Side-chain preferences of a minibinder against a Bacillales ferredoxin

The surface that the binder covers on its target, a ferredoxin from Bacillales, is formed by two helical stretches and the loop between them. It mixes small and aliphatic residues with acidic, basic and amide side chains. The 92-residue minibinder faces it with its third and fourth helices and their connecting loop. All structures and binding effects described here come from computation, and only experiments could confirm them.

Target sequence: MDRASVEETILAVIDCMRASNHCFSKCLQEEDLLMVAECIRLTKECSEVCALALNALETDSAFTKPIAALCAQVCDTCAVECGRHLHDHCQRCSEACLRCAEACRNLVAA

Starting binder sequence: NRYLPEIEELEEMADEIEEMIEAGEDAEDVIEAQEELLEKAAELIKKMKVSKEVEQMLRFAFRFLKRIKRNPHPFSMQLFVNHMRDIAEGLR

In silico complex, binder last:
């Protein structure tokens, strides 16, 4: 994986982590928490795995590829769930998660 | 629902795609089938009066498949099938 691709992945992971944290916070403010309960669960998990992936990328960890592989799966799952909802924060999170999952898959494949 | 046969066809197509994924068929063949399912769902939705949520799920499905095509993975392809089943349920 060339350095430009690693930097693009880092940026996508940061954006996804921030969007997931924002969506998590906004979902907790919704009137019907049961309707967004799975978004709450998945955005929390997505933010946590993104933070782990960021740390691995920044430290050039020997475990970067398996961590990125997990990150891609968690981000895809989060994107699908958030993409079901009309809320702006869910849609923004869904798009960031799709970009992050793709970047992580590309890094693993390299 | 007068569109029930068409909805059931979407569900059958989703089942067939899942079997292809489980059998380990080539990603190109799975994606081609997923494109056919997505196009058929879009055509049906054009004929129906659907909720804003279903319309959003369809828009997401187009975005998701586009990304799957760039770097296919069985996990992502199965998630797409699950999403299309949810769309079909929303049409019932």
């Amino acid at each position: 994986m060339d350095r430009a691709s690693v930097e693009e992945t880092i940026l996508a992971v940061i954006d996804c982590m921030r969007a997931s944290n924002h969506c998590f916070s906004k979902c907790l403010q919704e009137e019907d928490l049961l309707m967004v309960a799975e978004c709450i669960r998945l955005t929390k998990e997505c933010s946590e795995v993104c933070a782990l992936a960021l740390n691995a990328l920044e430290t050039d960890s020997a475990f970067t590829k398996p961590i990125a592989a997990l990150c891609a799966q968690v981000c895809d799952t989060c994107a699908v769930e958030c993409g079901r909802h009309l809320h702006d924060h869910c849609q923004r999170c869904s798009e960031a998660c799709l970009r992050c999952a793709e970047a992580c898959r590309n890094l693993v494949a390299a | 629902n007068r569109y029930l046969p068409e909805i059931e066809e979407l569900e059958e197509m989703a089942d067939e795609i899942e079997e292809m994924i489980e059998a380990g068929e080539d990603a190109e063949d799975v994606i081609e089938a997923q494109e056919e399912l997505l196009e058929k769902a879009a055509e049906l939705i054009k004929k129906m009066k659907v909720s804003k949520e279903v319309e959003q799920m369809l828009r997401f499905a187009f975005r998701f498949l586009k990304r799957i095509k760039r770097n296919p993975h069985p996990f992502s392809m199965q998630l797409f099938v699950n999403h299309m089943r949810d769309i079909a349920e929303g049409l019932r």

Each variant carries one or more swaps in the binder and is compared with its parent, the best design up to that point.

The first variant carries F75→H in helix 4, and predicted affinity rises. Histidine rests against target Q73 just as phenylalanine does, so the local contact does not explain the gain. Elsewhere, binder Q56 gains a hydrogen bond to the backbone of target G83, and binder N71 gains one to target R105. This variant becomes the parent.

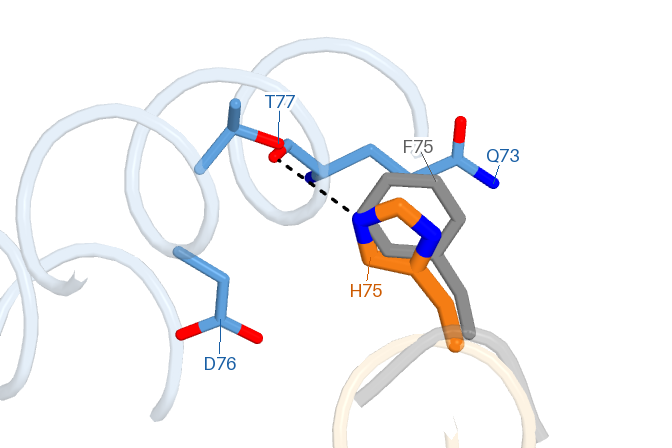
F75→H beside target Q73, D76 and T77, with the old side chain in gray, the new one in orange and target residues in blue. Dashes in these pictures mark polar contacts in a single prediction; the text counts only contacts that most of the models share.

With F60→Y and F64→A in helix 3, predicted affinity falls sharply. In the parent, F60 covers target A79, V80, G83 and L98, and F64 shares V80 and L98. The variant cannot be placed reliably on the target. Removing one ring and adding a hydroxyl to the other probably disrupts this hydrophobic cluster, though the effects are not separated.

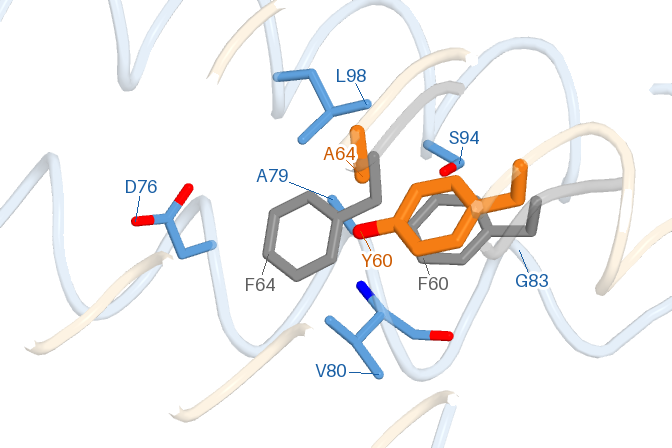
F60→Y and F64→A with target D76, A79, V80, G83, S94 and L98.

Q56→Y, also in helix 3, comes out far behind in the prediction. Glutamine hydrogen-bonds to target Q91 and the G83 backbone. Tyrosine still lies against target L86 and Q91 but makes neither bond, which suggests that aromatic bulk cannot replace a well-placed amide here.

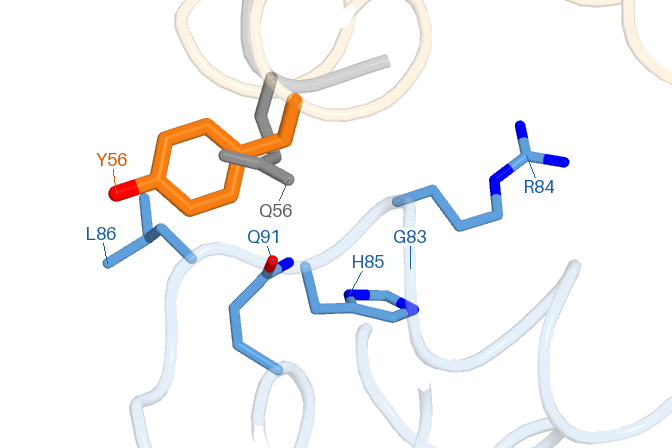
Q56→Y near target G83, L86 and Q91.

Combining M57→E and R70→V in helix 3 weakens the modelled interaction. Methionine lies along target R84, whereas glutamate finds no lasting partner despite its complementary charge. Valine gives up the arginine's salt bridge to target E102 and only grazes E102 and N106. Either loss could account for the result.

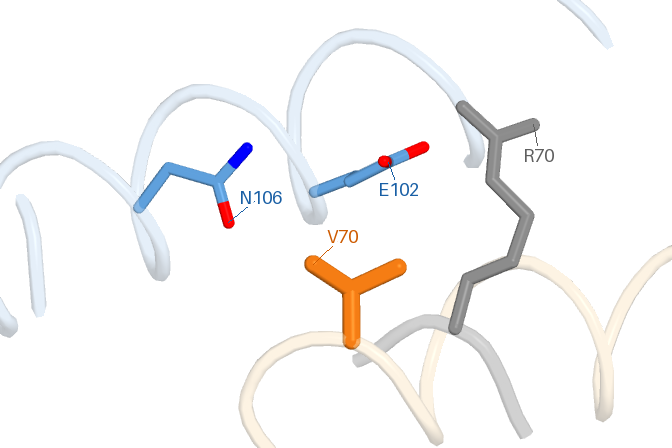
R70→V beside target E102 and N106.

For E53→L in helix 3 with D86→Y in helix 4, predicted affinity decreases. Leucine extends the contact at position 53 from target L86 to R84 and H85 as well. Tyrosine stays against target R84 but cannot form the aspartate's salt bridge, and that loss may outweigh the added packing.

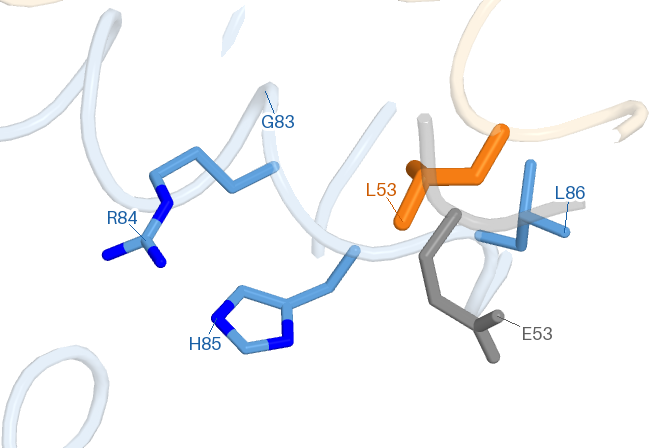
E53→L with target G83, R84, H85 and L86.

The variant with F60→N, R67→A, S76→W and H83→I comes out far behind in the prediction and has no dependable bound arrangement. It removes the F60 ring and the salt bridges from binder R67 to target E95 and E102. In helix 4 it also places a bulky residue near target D76 and replaces the histidine that touches target V80. No single swap can be blamed.

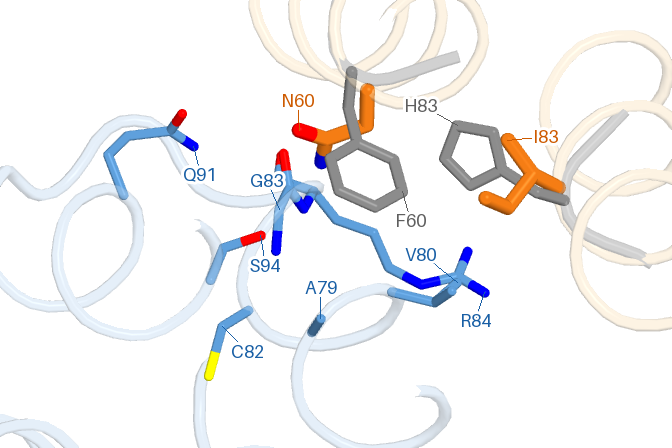
F60→N and H83→I, laid onto the parent's pose, with target A79, V80, G83 and R84.

F60→E is made alone, and predicted affinity drops steeply. The binder again lacks a well-defined position, and here the cause is isolated. Target A79, V80, G83 and L98 offer a nonpolar bed for a ring, and a carboxylate would probably have to shed water there with little compensation.

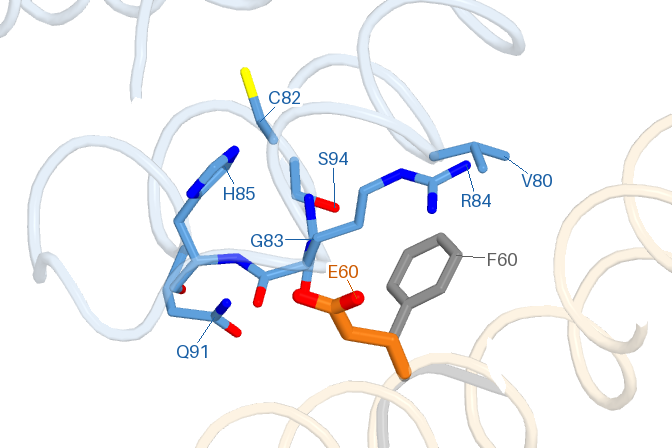
F60→E, laid onto the parent's pose, near target V80, G83, Q91 and S94.

R63→K in helix 3 leaves predicted affinity about level. Lysine keeps the salt bridge to target E95 and exchanges a hydrogen bond to target Q91 for packing against E95 and L98. Either long, positive side chain appears to serve, and the parent is retained.

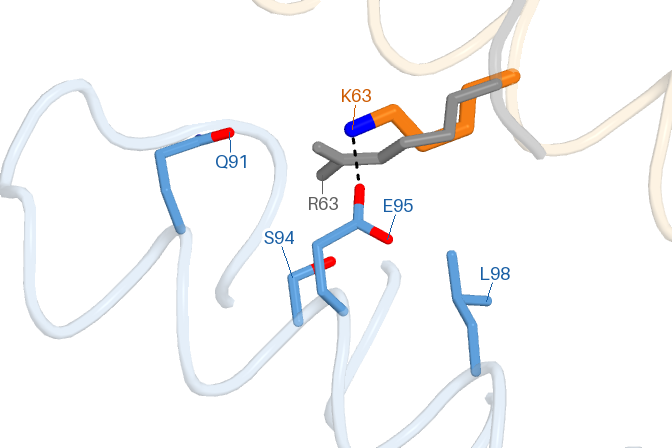
R63→K with target Q91, S94, E95 and L98.

When E53→R, F60→A, R67→E and D86→E are combined, the modelled interaction gets much weaker, and no reliable complex emerges. Alanine takes away the ring over target V80, while position 67 turns negative beside its former partners, target E95 and E102. Both are plausible causes, but the swaps facing target L86 and R84 may also contribute.

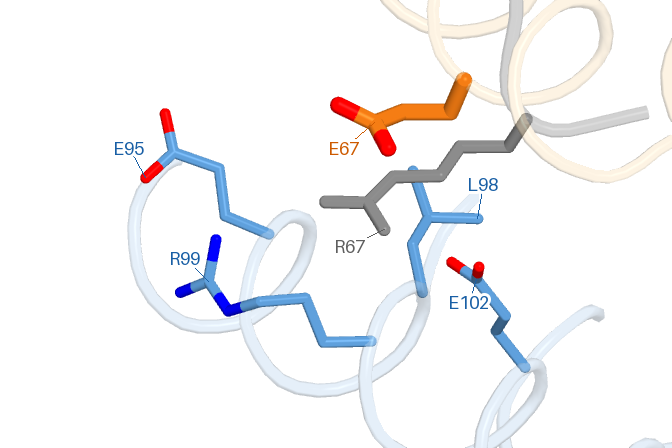
R67→E with target E95, L98, R99 and E102.

Pairing R70→K with H75→R brings a large decrease in predicted affinity. Lysine preserves the salt bridge to target E102, and arginine still meets target Q73, so the direct contacts do not account for the drop. Further off, the hydrogen bonds from binder Q56 to target G83 and from binder N71 to target R105 disappear, perhaps reflecting a shift in how the binder sits.

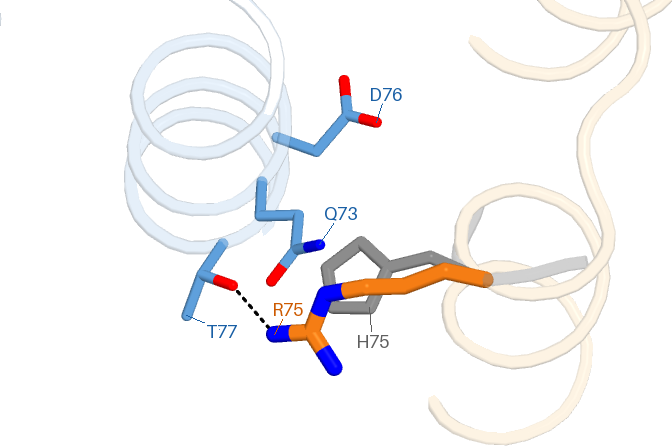
H75→R beside target Q73, D76 and T77.

With R67→H in helix 3 and N71→Q in the following loop, predicted affinity increases. Arginine pairs with target E95 and E102 but also sits near the positive charge of target R99. Histidine gives up these interactions, stays against target L98 and hydrogen-bonds to target D76. Glutamine, longer than asparagine by a methylene, keeps the bond to target N106 and bonds to the E102 backbone in place of R105. Relief of repulsion and the new bonds may both help, although neither swap is tested alone. Both are carried forward.

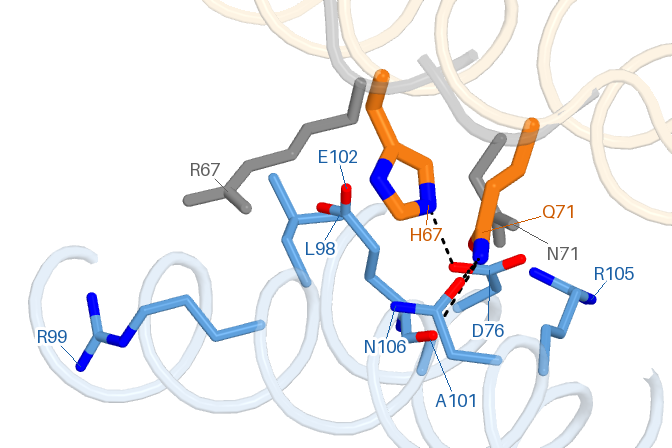
R67→H and N71→Q with target D76, L98, R99, E102, R105 and N106.

Against this parent, the set E53→D, R59→K, F60→Y and H75→Y comes out behind in the prediction. Binder positions 53 and 59 have little contact before or after. Y60 keeps the ring's packing and adds hydrogen bonds to target S94 and the A79 backbone, while Y75 adds one to target T77. Tyrosine can therefore fit at position 60, but extra bonds do not guarantee a gain. Binder F64 and S76 lose their contacts with target D76, which may offset them.

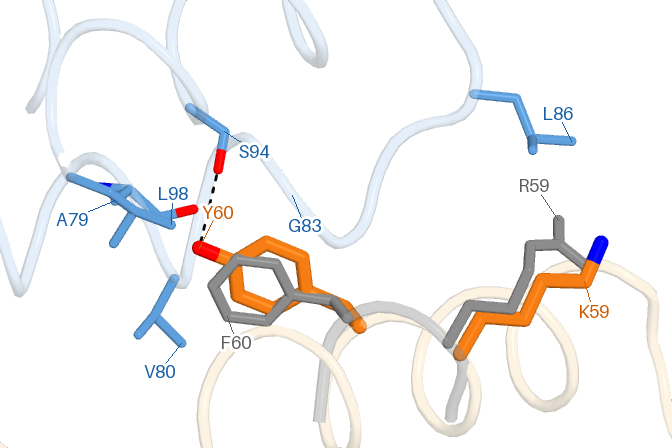
F60→Y and R59→K with target A79, V80, G83, L86, S94 and L98.

H75→F restores the starting residue, and predicted affinity is essentially unchanged. Either ring lies against target Q73, and no other contact changes. The earlier advantage of histidine thus seems to depend on the surrounding sequence. The parent keeps H75.

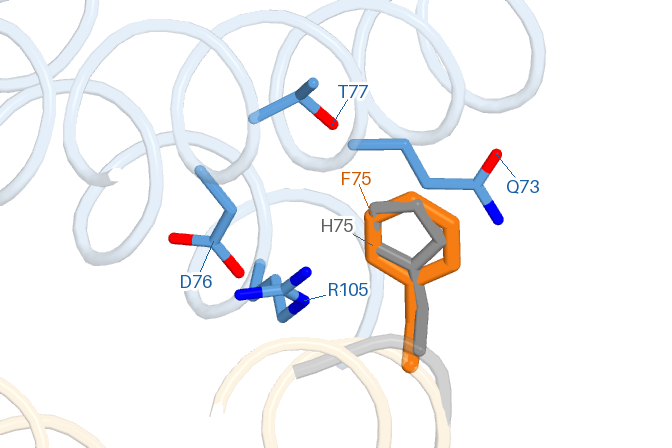
H75→F near target Q73, D76, T77 and R105.

Together, R63→K, H73→E, H75→F and M84→I strengthen the modelled interaction. In this parent, R63 bonds to target Q91 but no longer pairs with E95, and lysine restores that salt bridge. In the binder loop, E73 lies against target R105 as histidine does, now with a complementary charge but without a salt bridge. F75 stays on target Q73, and neither residue at binder position 84 keeps contact with the target. Binder H67 and Q71 also gain hydrogen bonds to target R105. R63→K and H75→F are each neutral when tried alone, the former in an earlier parent, so the gain cannot be assigned to one swap. All four pass into the new parent.

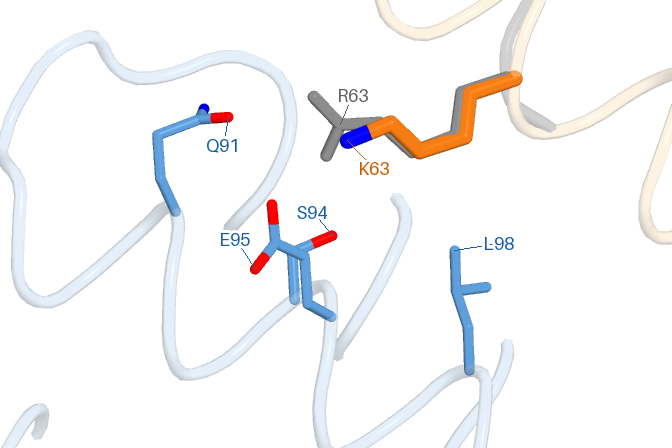
R63→K beside target Q91, S94, E95 and L98.

Q71→H comes out about even in the prediction. Histidine keeps the contact with target R105 and the hydrogen bond to N106, but not the bonds to R105 and the E102 backbone. New packing of binder H67 and R70 against target E102 may compensate. Q71 is retained.

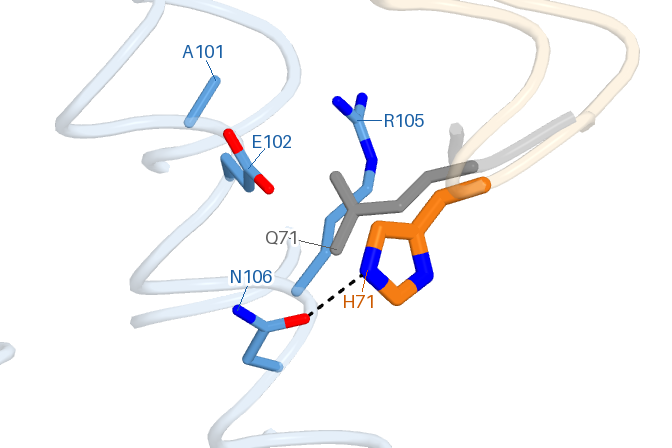
Q71→H with target A101, E102, R105 and N106.

With M57→Q, K63→L, Q71→G and F75→K, predicted affinity falls a long way. Glutamine maintains the contact with target R84, but leucine loses target E95 and L98, glycine only brushes R105, and lysine leaves Q73. The drop probably reflects some combination of these losses.

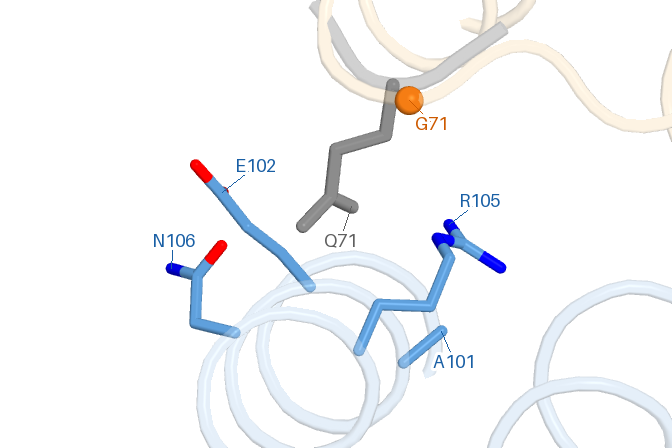
Q71→G beside target A101, E102, R105 and N106.

The combination of F60→Q, H67→M, Q71→D and F75→S makes the modelled interaction far weaker, leaving the binder's placement uncertain. The rings over target V80 and Q73 are gone, methionine cannot reproduce the histidine's bonds to target D76 and R105, and aspartate brings negative charge toward target E102. Their separate effects are unknown, but the result matches every other variant lacking a ring at position 60.

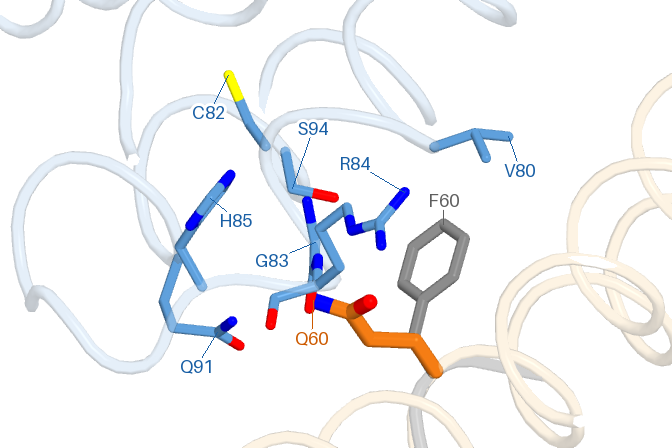
F60→Q, laid onto the parent's pose, near target V80, G83, Q91 and S94.

The best design overall is therefore the parent formed by R63→K, H73→E, H75→F and M84→I. It differs from the start by R63→K, R67→H, N71→Q, H73→E and M84→I, with position 75 back at phenylalanine. Its predicted affinity is far higher than that of the start, and its interface is modelled with confidence.

Final binder sequence: NRYLPEIEELEEMADEIEEMIEAGEDAEDVIEAQEELLEKAAELIKKMKVSKEVEQMLRFAFKFLKHIKRQPEPFSMQLFVNHIRDIAEGLR

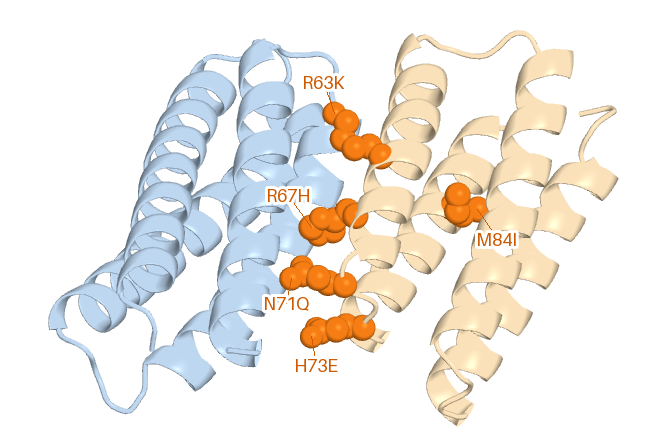
The final complex, with the target in pale blue, the binder in pale orange and the side chains that differ from the start as orange spheres.

Against this target, the predictions favor an aromatic center surrounded by well-matched polar groups. The clearest preference is for a ring at binder position 60, with phenylalanine covering target A79, V80 and G83 and binder F64 alongside on V80 and L98. Binder L79 and H83 also cover V80, though neither is tested alone. Toward the target's loop, the favored binder has glutamine at 56 for Q91 and the G83 backbone, and methionine at 57 and aspartate at 86 for R84.

Across the rest of the site, the predictions favor lysine or arginine at binder position 63 near target E95, and arginine at 70 for E102. Histidine at 67 is favored together with glutamine or histidine at 71, engaging target D76, R105 and N106, and phenylalanine or histidine suits position 75 against Q73. Of the changes to avoid, glutamate at 60 and tyrosine at 56 are disfavored on their own. On the less direct evidence of combined swaps, the predictions also disfavor other nonaromatic residues at 60, alanine at 64, a positive side chain at 75, and uncharged replacements for the salt-bridging residues at 63, 70 and 86.